# Minibinder mutants against an HPt domain-containing protein

Target, an HPt domain-containing protein: MSISGSSAGDGSANGVCLPASGDPEDEQQDDSRETVLDLSVLRELEEELGGSGVAHNFARDYISIWEKRFRYLERSVEDNDPDAAMDAALSLKNSALMVGATRLAKLAIEVQRLVKCGDLAGVQQLLPAVARAGALTVRELKLGYLPPDS

Starting minibinder: QSIKDAKLKNIKEAKKFMKKYFKENGISESIQRDFFELFGDDFMEAVSKDPSLFEKIAKVVKRRLKYLEQ

Nothing was tested at the bench, and all structures and effects on binding are computed predictions.

Mutant 1. I57M weakened predicted binding relative to the starting design, the current lead. Ile57, in the binder's fourth helix, had rested against target Leu45, Glu48 and Leu49, whereas methionine kept only Leu45. A compact, branched side chain apparently suited this patch better than a long, flexible one.

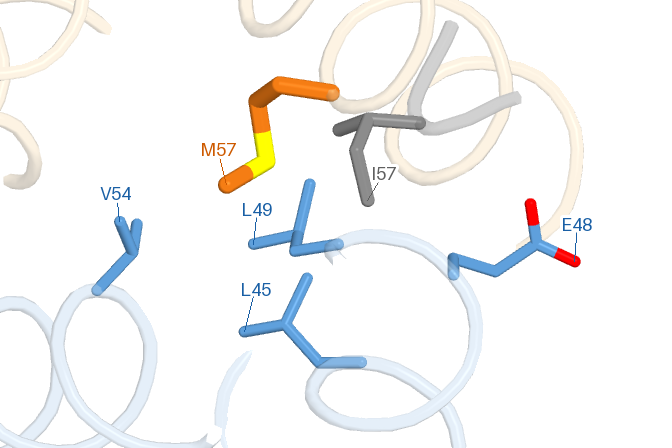
I57M beside target Leu45, Glu48, Leu49 and Val54, with the old side chain in gray, the new one in orange and target residues in blue. Each close-up shows one of several predicted models, with close polar atoms joined by dashes; a bond that most other predictions lack is treated as absent in the text.

Mutant 2. With F39Y, the current lead was expected to remain the better binder by a wide margin. Phe39, in a binder loop, had lain against target Phe58, and the mutant could not be placed reliably on the target. Tyrosine adds only a hydroxyl, so the site may lack room or a polar partner for it.

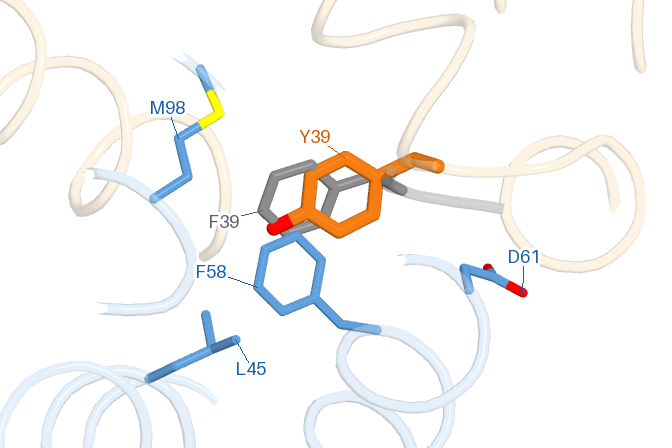
F39Y with target Leu45, Phe58, Asp61 and Met98.

Mutant 3. G40S with D42E probably impaired binding. The binder's loop residue Gly40 had only grazed target Asp61, while Asp42 in helix 3 had hydrogen-bonded to target Asn57. The mutant's binding mode was uncertain. Reduced loop flexibility or the longer acid could have been responsible.

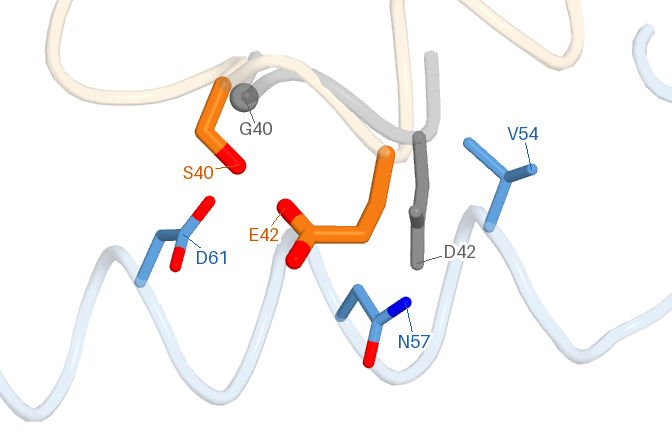
G40S and D42E laid onto the earlier design's pose, with target Val54, Asn57 and Asp61.

Mutant 4. Predicted affinity fell after G40K and A46D. Binder Gly40 and Ala46, the latter in helix 3, had made only glancing contact with target Asp61 and Val54, respectively. No dependable arrangement of the complex emerged. The loop may need glycine's backbone freedom, or aspartate may be unwelcome beside a valine.

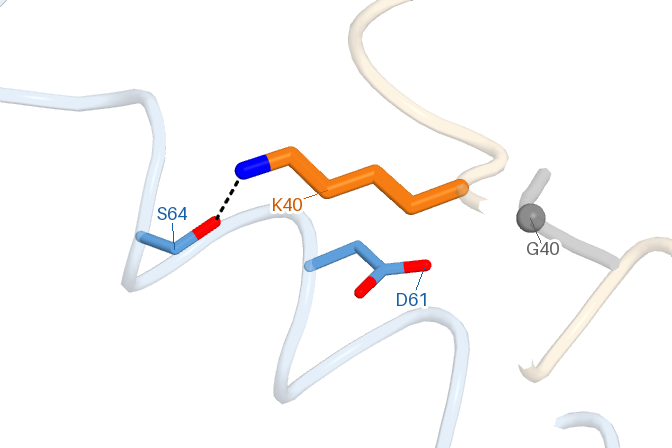
G40K with target Asp61 and Ser64.

Mutant 5. As modelled, I31V with K56Y was a large loss for binding. Ile31 in binder helix 2 had brushed target Asn94, and Lys56 in helix 4 had leaned on target Glu48. The mutant's position on the target was unresolved. Removing a positive charge beside a glutamate was a plausible cost, though neither replacement was isolated.

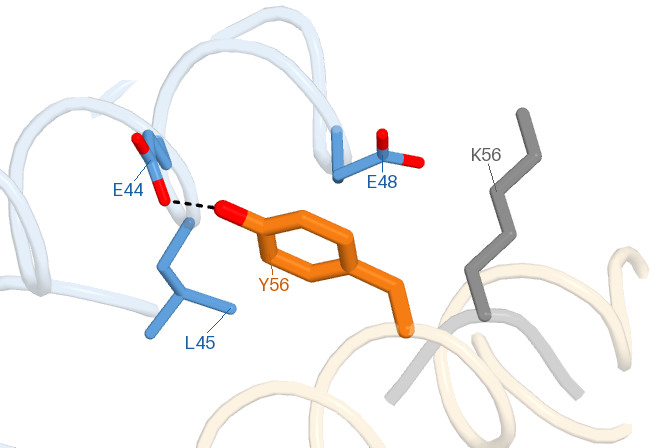
K56Y with target Glu44, Leu45 and Glu48.

Mutant 6. L38A weakened predicted binding relative to the current lead. Leu38 in binder helix 2 had nestled among target Phe58, Tyr62, Ile65 and Ser95. With alanine, the complex could not be modelled with confidence, presumably because a methyl group left this largely hydrophobic pocket unfilled.

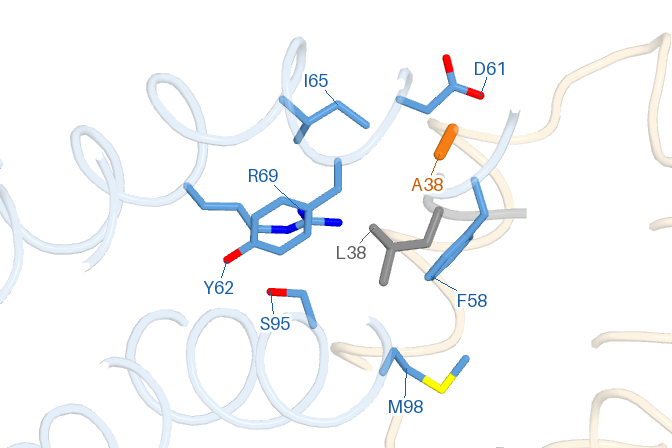
L38A with target Phe58, Asp61, Tyr62, Ile65, Arg69, Ser95 and Met98.

Mutant 7. With K56R, the current lead was far outperformed in predicted binding. Binder Arg56 kept the lysine's contact with target Glu48 and added a salt bridge to it, probably helped by the reach and broad shape of the guanidinium group. Elsewhere, binder Ser30 gained a hydrogen bond to target Asn94, and binder Leu38 came against target Asp61. This mutant became the current lead.

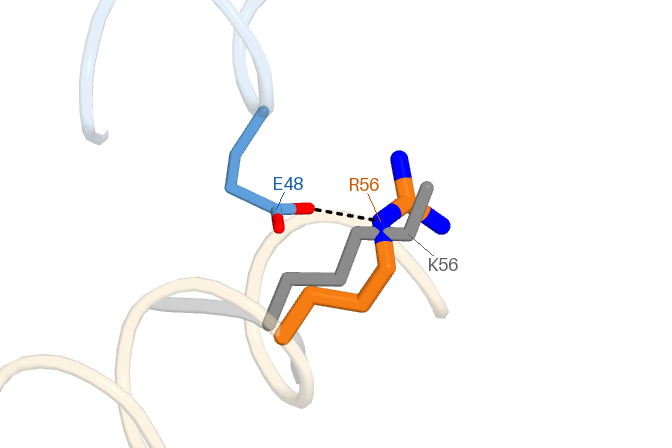
K56R with target Glu48.

Mutant 8. S30N with D42E was predicted to impair binding severely. Ser30 in binder helix 2 had hydrogen-bonded to target Asn94. Asparagine kept that bond, added bonds to target Asp87 and Ser91, and touched Leu90. Binder Glu42 preserved the aspartate's contacts with target Val54 and Asn57, although binder Asp34 no longer nestled against target Asn94. These contacts did not explain so large a drop. D42E had also appeared in mutant 3, but was never tried alone.

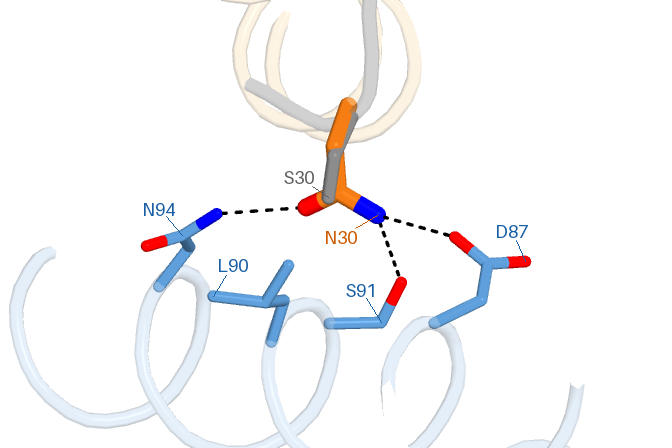
S30N with target Asp87, Leu90, Ser91 and Asn94.

Mutant 9. Computed affinity was reduced after L65E. Leu65 in binder helix 4 had covered target Asn94 and Leu97. Glutamate kept Leu97 and formed a salt bridge with target Lys93, but left Asn94. Binder Glu37 gained a salt bridge to target Lys68, and binder Glu69 reached target Ile109. However, the hydrogen bond from binder Ser30 to target Asn94 disappeared, as did the contact of binder Leu38 with target Met98. The new charge pairs apparently did not make up for the leucine's nonpolar surface.

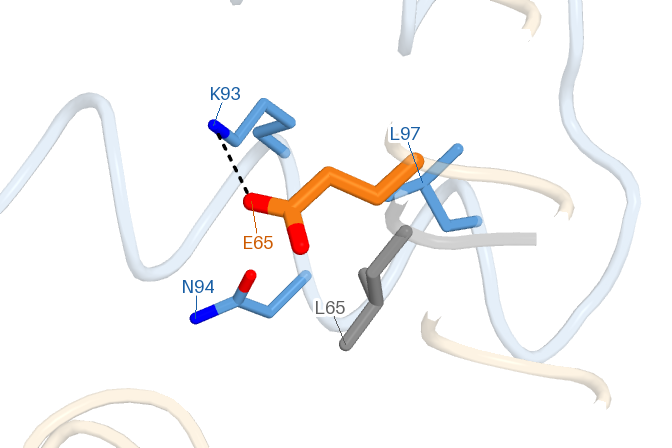
L65E with target Lys93, Asn94 and Leu97.

Mutant 10. In the prediction, L38Y was a major loss for binding. Tyrosine kept most of binder Leu38's neighbors and hydrogen-bonded to target Arg69 and Ser95, but lost target Met98. Binder Ser30 lost its bond to target Asn94, while binder Asp34 and Asp42 lost close contact with target Asn94 and Val54, respectively. The ring may have shifted the binder. Together with L38A, this suggested a pocket sized for leucine.

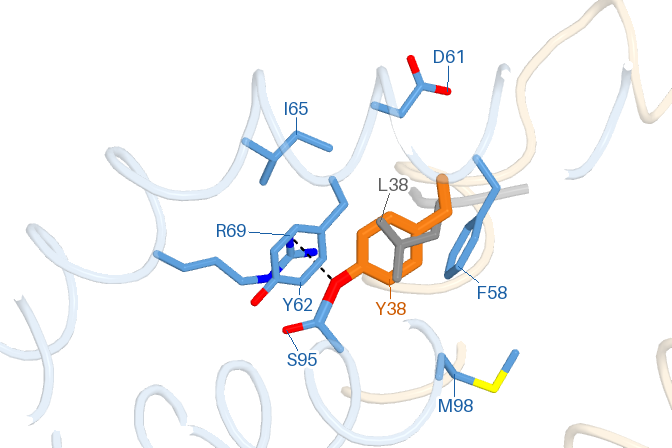
L38Y with target Phe58, Asp61, Tyr62, Ile65, Arg69, Ser95 and Met98.

Mutant 11. D34Y with L65V greatly weakened predicted binding. Asp34 in binder helix 2 had formed a salt bridge with target Arg69 and hydrogen bonds with Ser91 and Asn94, while binder Leu65 had met target Asn94 and Leu97. The mutant had no trustworthy placement. Tyrosine removes the charge and valine shortens the hydrophobic reach, so either could have contributed.

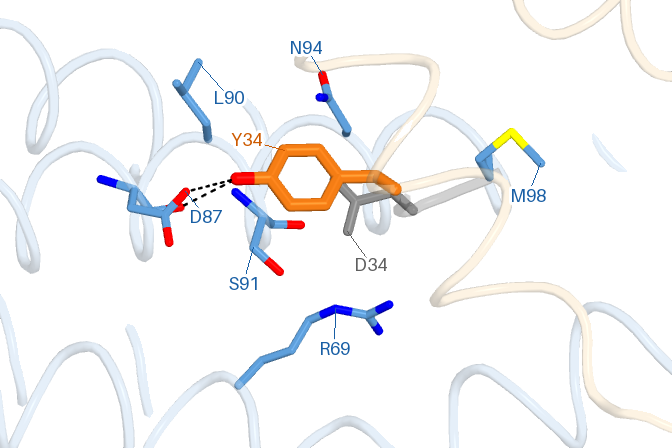
D34Y with target Arg69, Asp87, Leu90, Ser91, Asn94 and Met98.

Mutant 12. With I31V and R64N, the current lead was expected to be outperformed as a binder. Binder Val31, like the isoleucine, only skimmed target Asn94 and Met98. Arg64 in binder helix 4 had rested on target Val41, whereas asparagine made only faint contact with Val41 and Leu97. The contacts offered no clear explanation, and neither replacement could take sole credit. The result did suggest that K56Y had been the main problem in mutant 5. Both replacements joined K56R in the current lead.

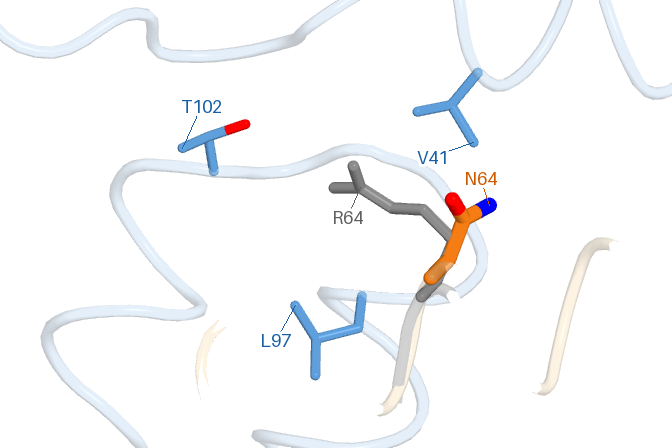
R64N with target Val41, Leu97 and Thr102.

Mutant 13. V60Q with L68Y probably impaired binding. In binder helix 4, Gln60 kept the valine's contact with target Glu44 and added a hydrogen bond to the backbone of target Val41. Near the binder's C-terminus, Leu68 had fitted among target Leu97, Ala105, Lys106 and Ile109. Tyrosine exchanged Ala105 and Lys106 for Thr102. Binder Phe35 and Leu53 also picked up target Met98 and Glu48, respectively. A poorer fit of the ring may have outweighed these additions, but V60Q could not be ruled out.

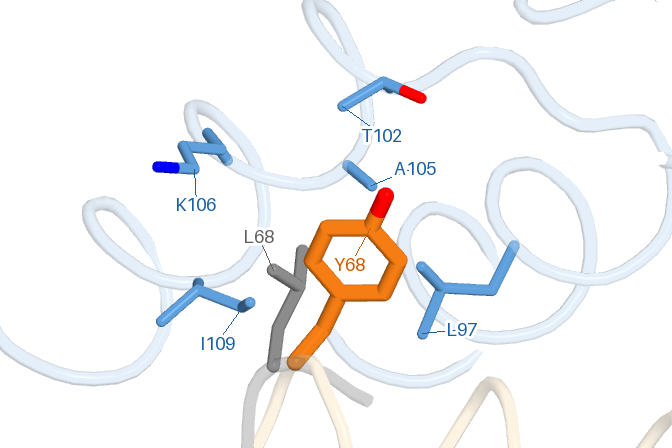
L68Y with target Leu97, Thr102, Ala105, Lys106 and Ile109.

Mutant 14. Predicted affinity dropped after L65A. Alanine still touched target Leu97 but no longer reached Asn94, and binder Leu68 lost target Ile109. As with L65E, the position seemed to need a sizeable nonpolar side chain, perhaps also to keep the end of the binder seated.

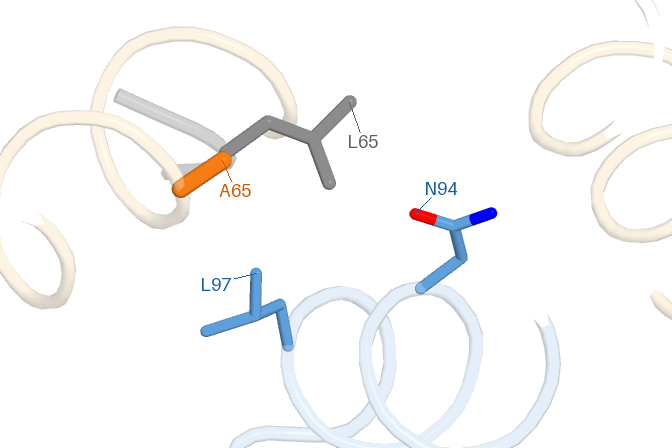
L65A with target Asn94 and Leu97.

Mutant 15. As modelled, L53A with I57V made little difference to binding, and the current lead was kept. In binder helix 4, Ala53 gave up the leucine's contact with target Leu49 and only brushed Glu48. Val57 held target Leu45 and Leu49 but lost Glu48, whose backbone gained a hydrogen bond from binder Arg56. Unlike methionine, valine kept the branched shape and the Leu49 contact, which may explain the tolerance, although compensation within the pair was possible.

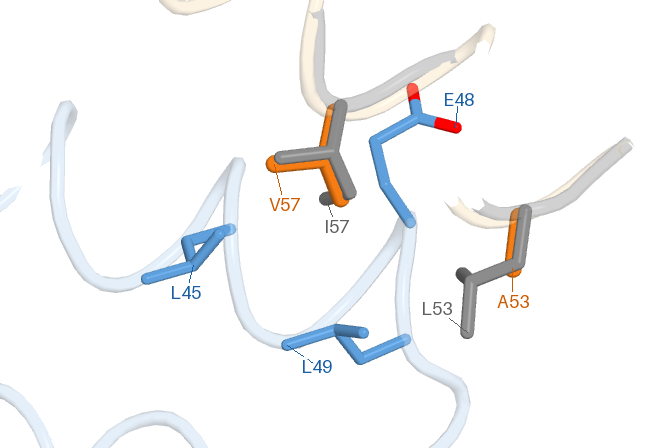
L53A and I57V with target Leu45, Glu48 and Leu49.

Mutant 16. D34Q with F43A sharply weakened predicted binding. Binder Asp34 had engaged target Arg69, Ser91 and Asn94, and Phe43 in binder helix 3 had covered target Leu49 and Val54. No convincing complex was obtained. Glutamine cannot form a salt bridge and alanine cannot fill the space of a ring, so both were plausible causes.

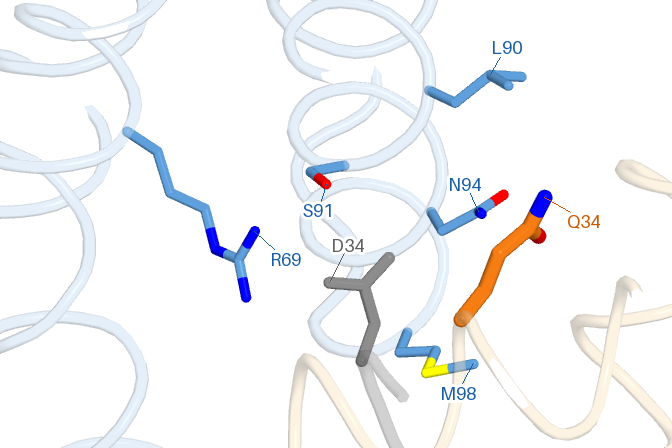
D34Q with target Arg69, Leu90, Ser91, Asn94 and Met98.

Mutant 17. With S30E and E69R, the current lead was roughly matched in predicted binding, and it stayed in place. Binder Glu30 lost the serine's hydrogen bond to target Asn94 and only grazed that residue and Asp87. At the binder's tail, Glu69 had hardly reached target Lys93, and arginine found no consistent partner. Both positions appeared peripheral, unless their effects cancelled.

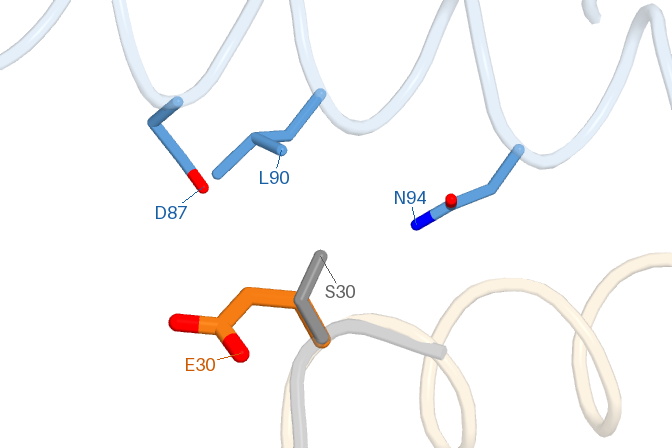
S30E with target Asp87, Leu90 and Asn94.

The best design overall was mutant 12, carrying I31V, K56R and R64N, and it was predicted to bind far better than the starting design.

Final minibinder: QSIKDAKLKNIKEAKKFMKKYFKENGISESVQRDFFELFGDDFMEAVSKDPSLFERIAKVVKRNLKYLEQ

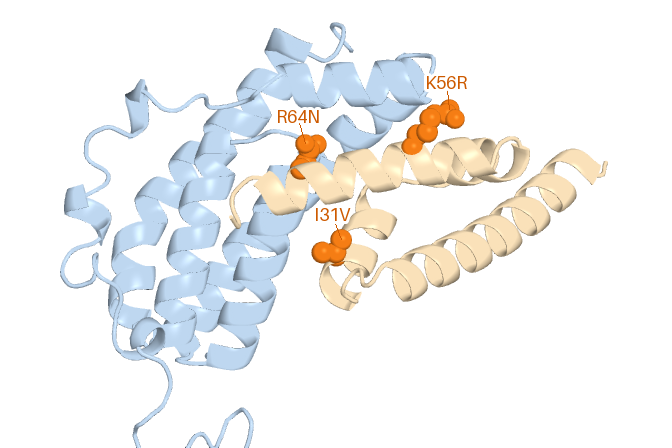
The whole final complex, with the target in pale blue, the binder in pale orange and the side chains that differ from the start as orange spheres.

## What the predictions favored

The predictions favored closely fitting nonpolar side chains at the heart of the interface. Binder position 38 preferred leucine among target Phe58, Tyr62 and Ile65, and position 39 preferred phenylalanine against target Phe58. Position 57 suited a branched aliphatic residue over target Leu45 and Leu49, and position 65 suited leucine against target Asn94 and Leu97. Binder Phe43, Val61 and Leu68 extended this surface to target Val54, Met98 and Ile109, respectively, though none was varied alone.

Among the polar contacts, the best support was for arginine at binder position 56, facing target Glu48. Binder Asp34, held by target Arg69, Ser91 and Asn94, also looked worth keeping, as did Gly40 and Asp42, but that evidence came from paired replacements. The final model had further salt bridges from binder Arg33, Glu37 and Arg63 to target Asp87, Arg69 and Glu44, respectively. Binder Val31 and Asn64 were favored as a pair, and positions 53 and 69 appeared more forgiving.

The predictions argued against tyrosine at binder positions 38 and 39, alanine at 38 and 65, methionine at 57 and glutamate at 65. Extra hydrogen bonds or salt bridges did not improve predicted binding when they came at the expense of a well-fitted leucine.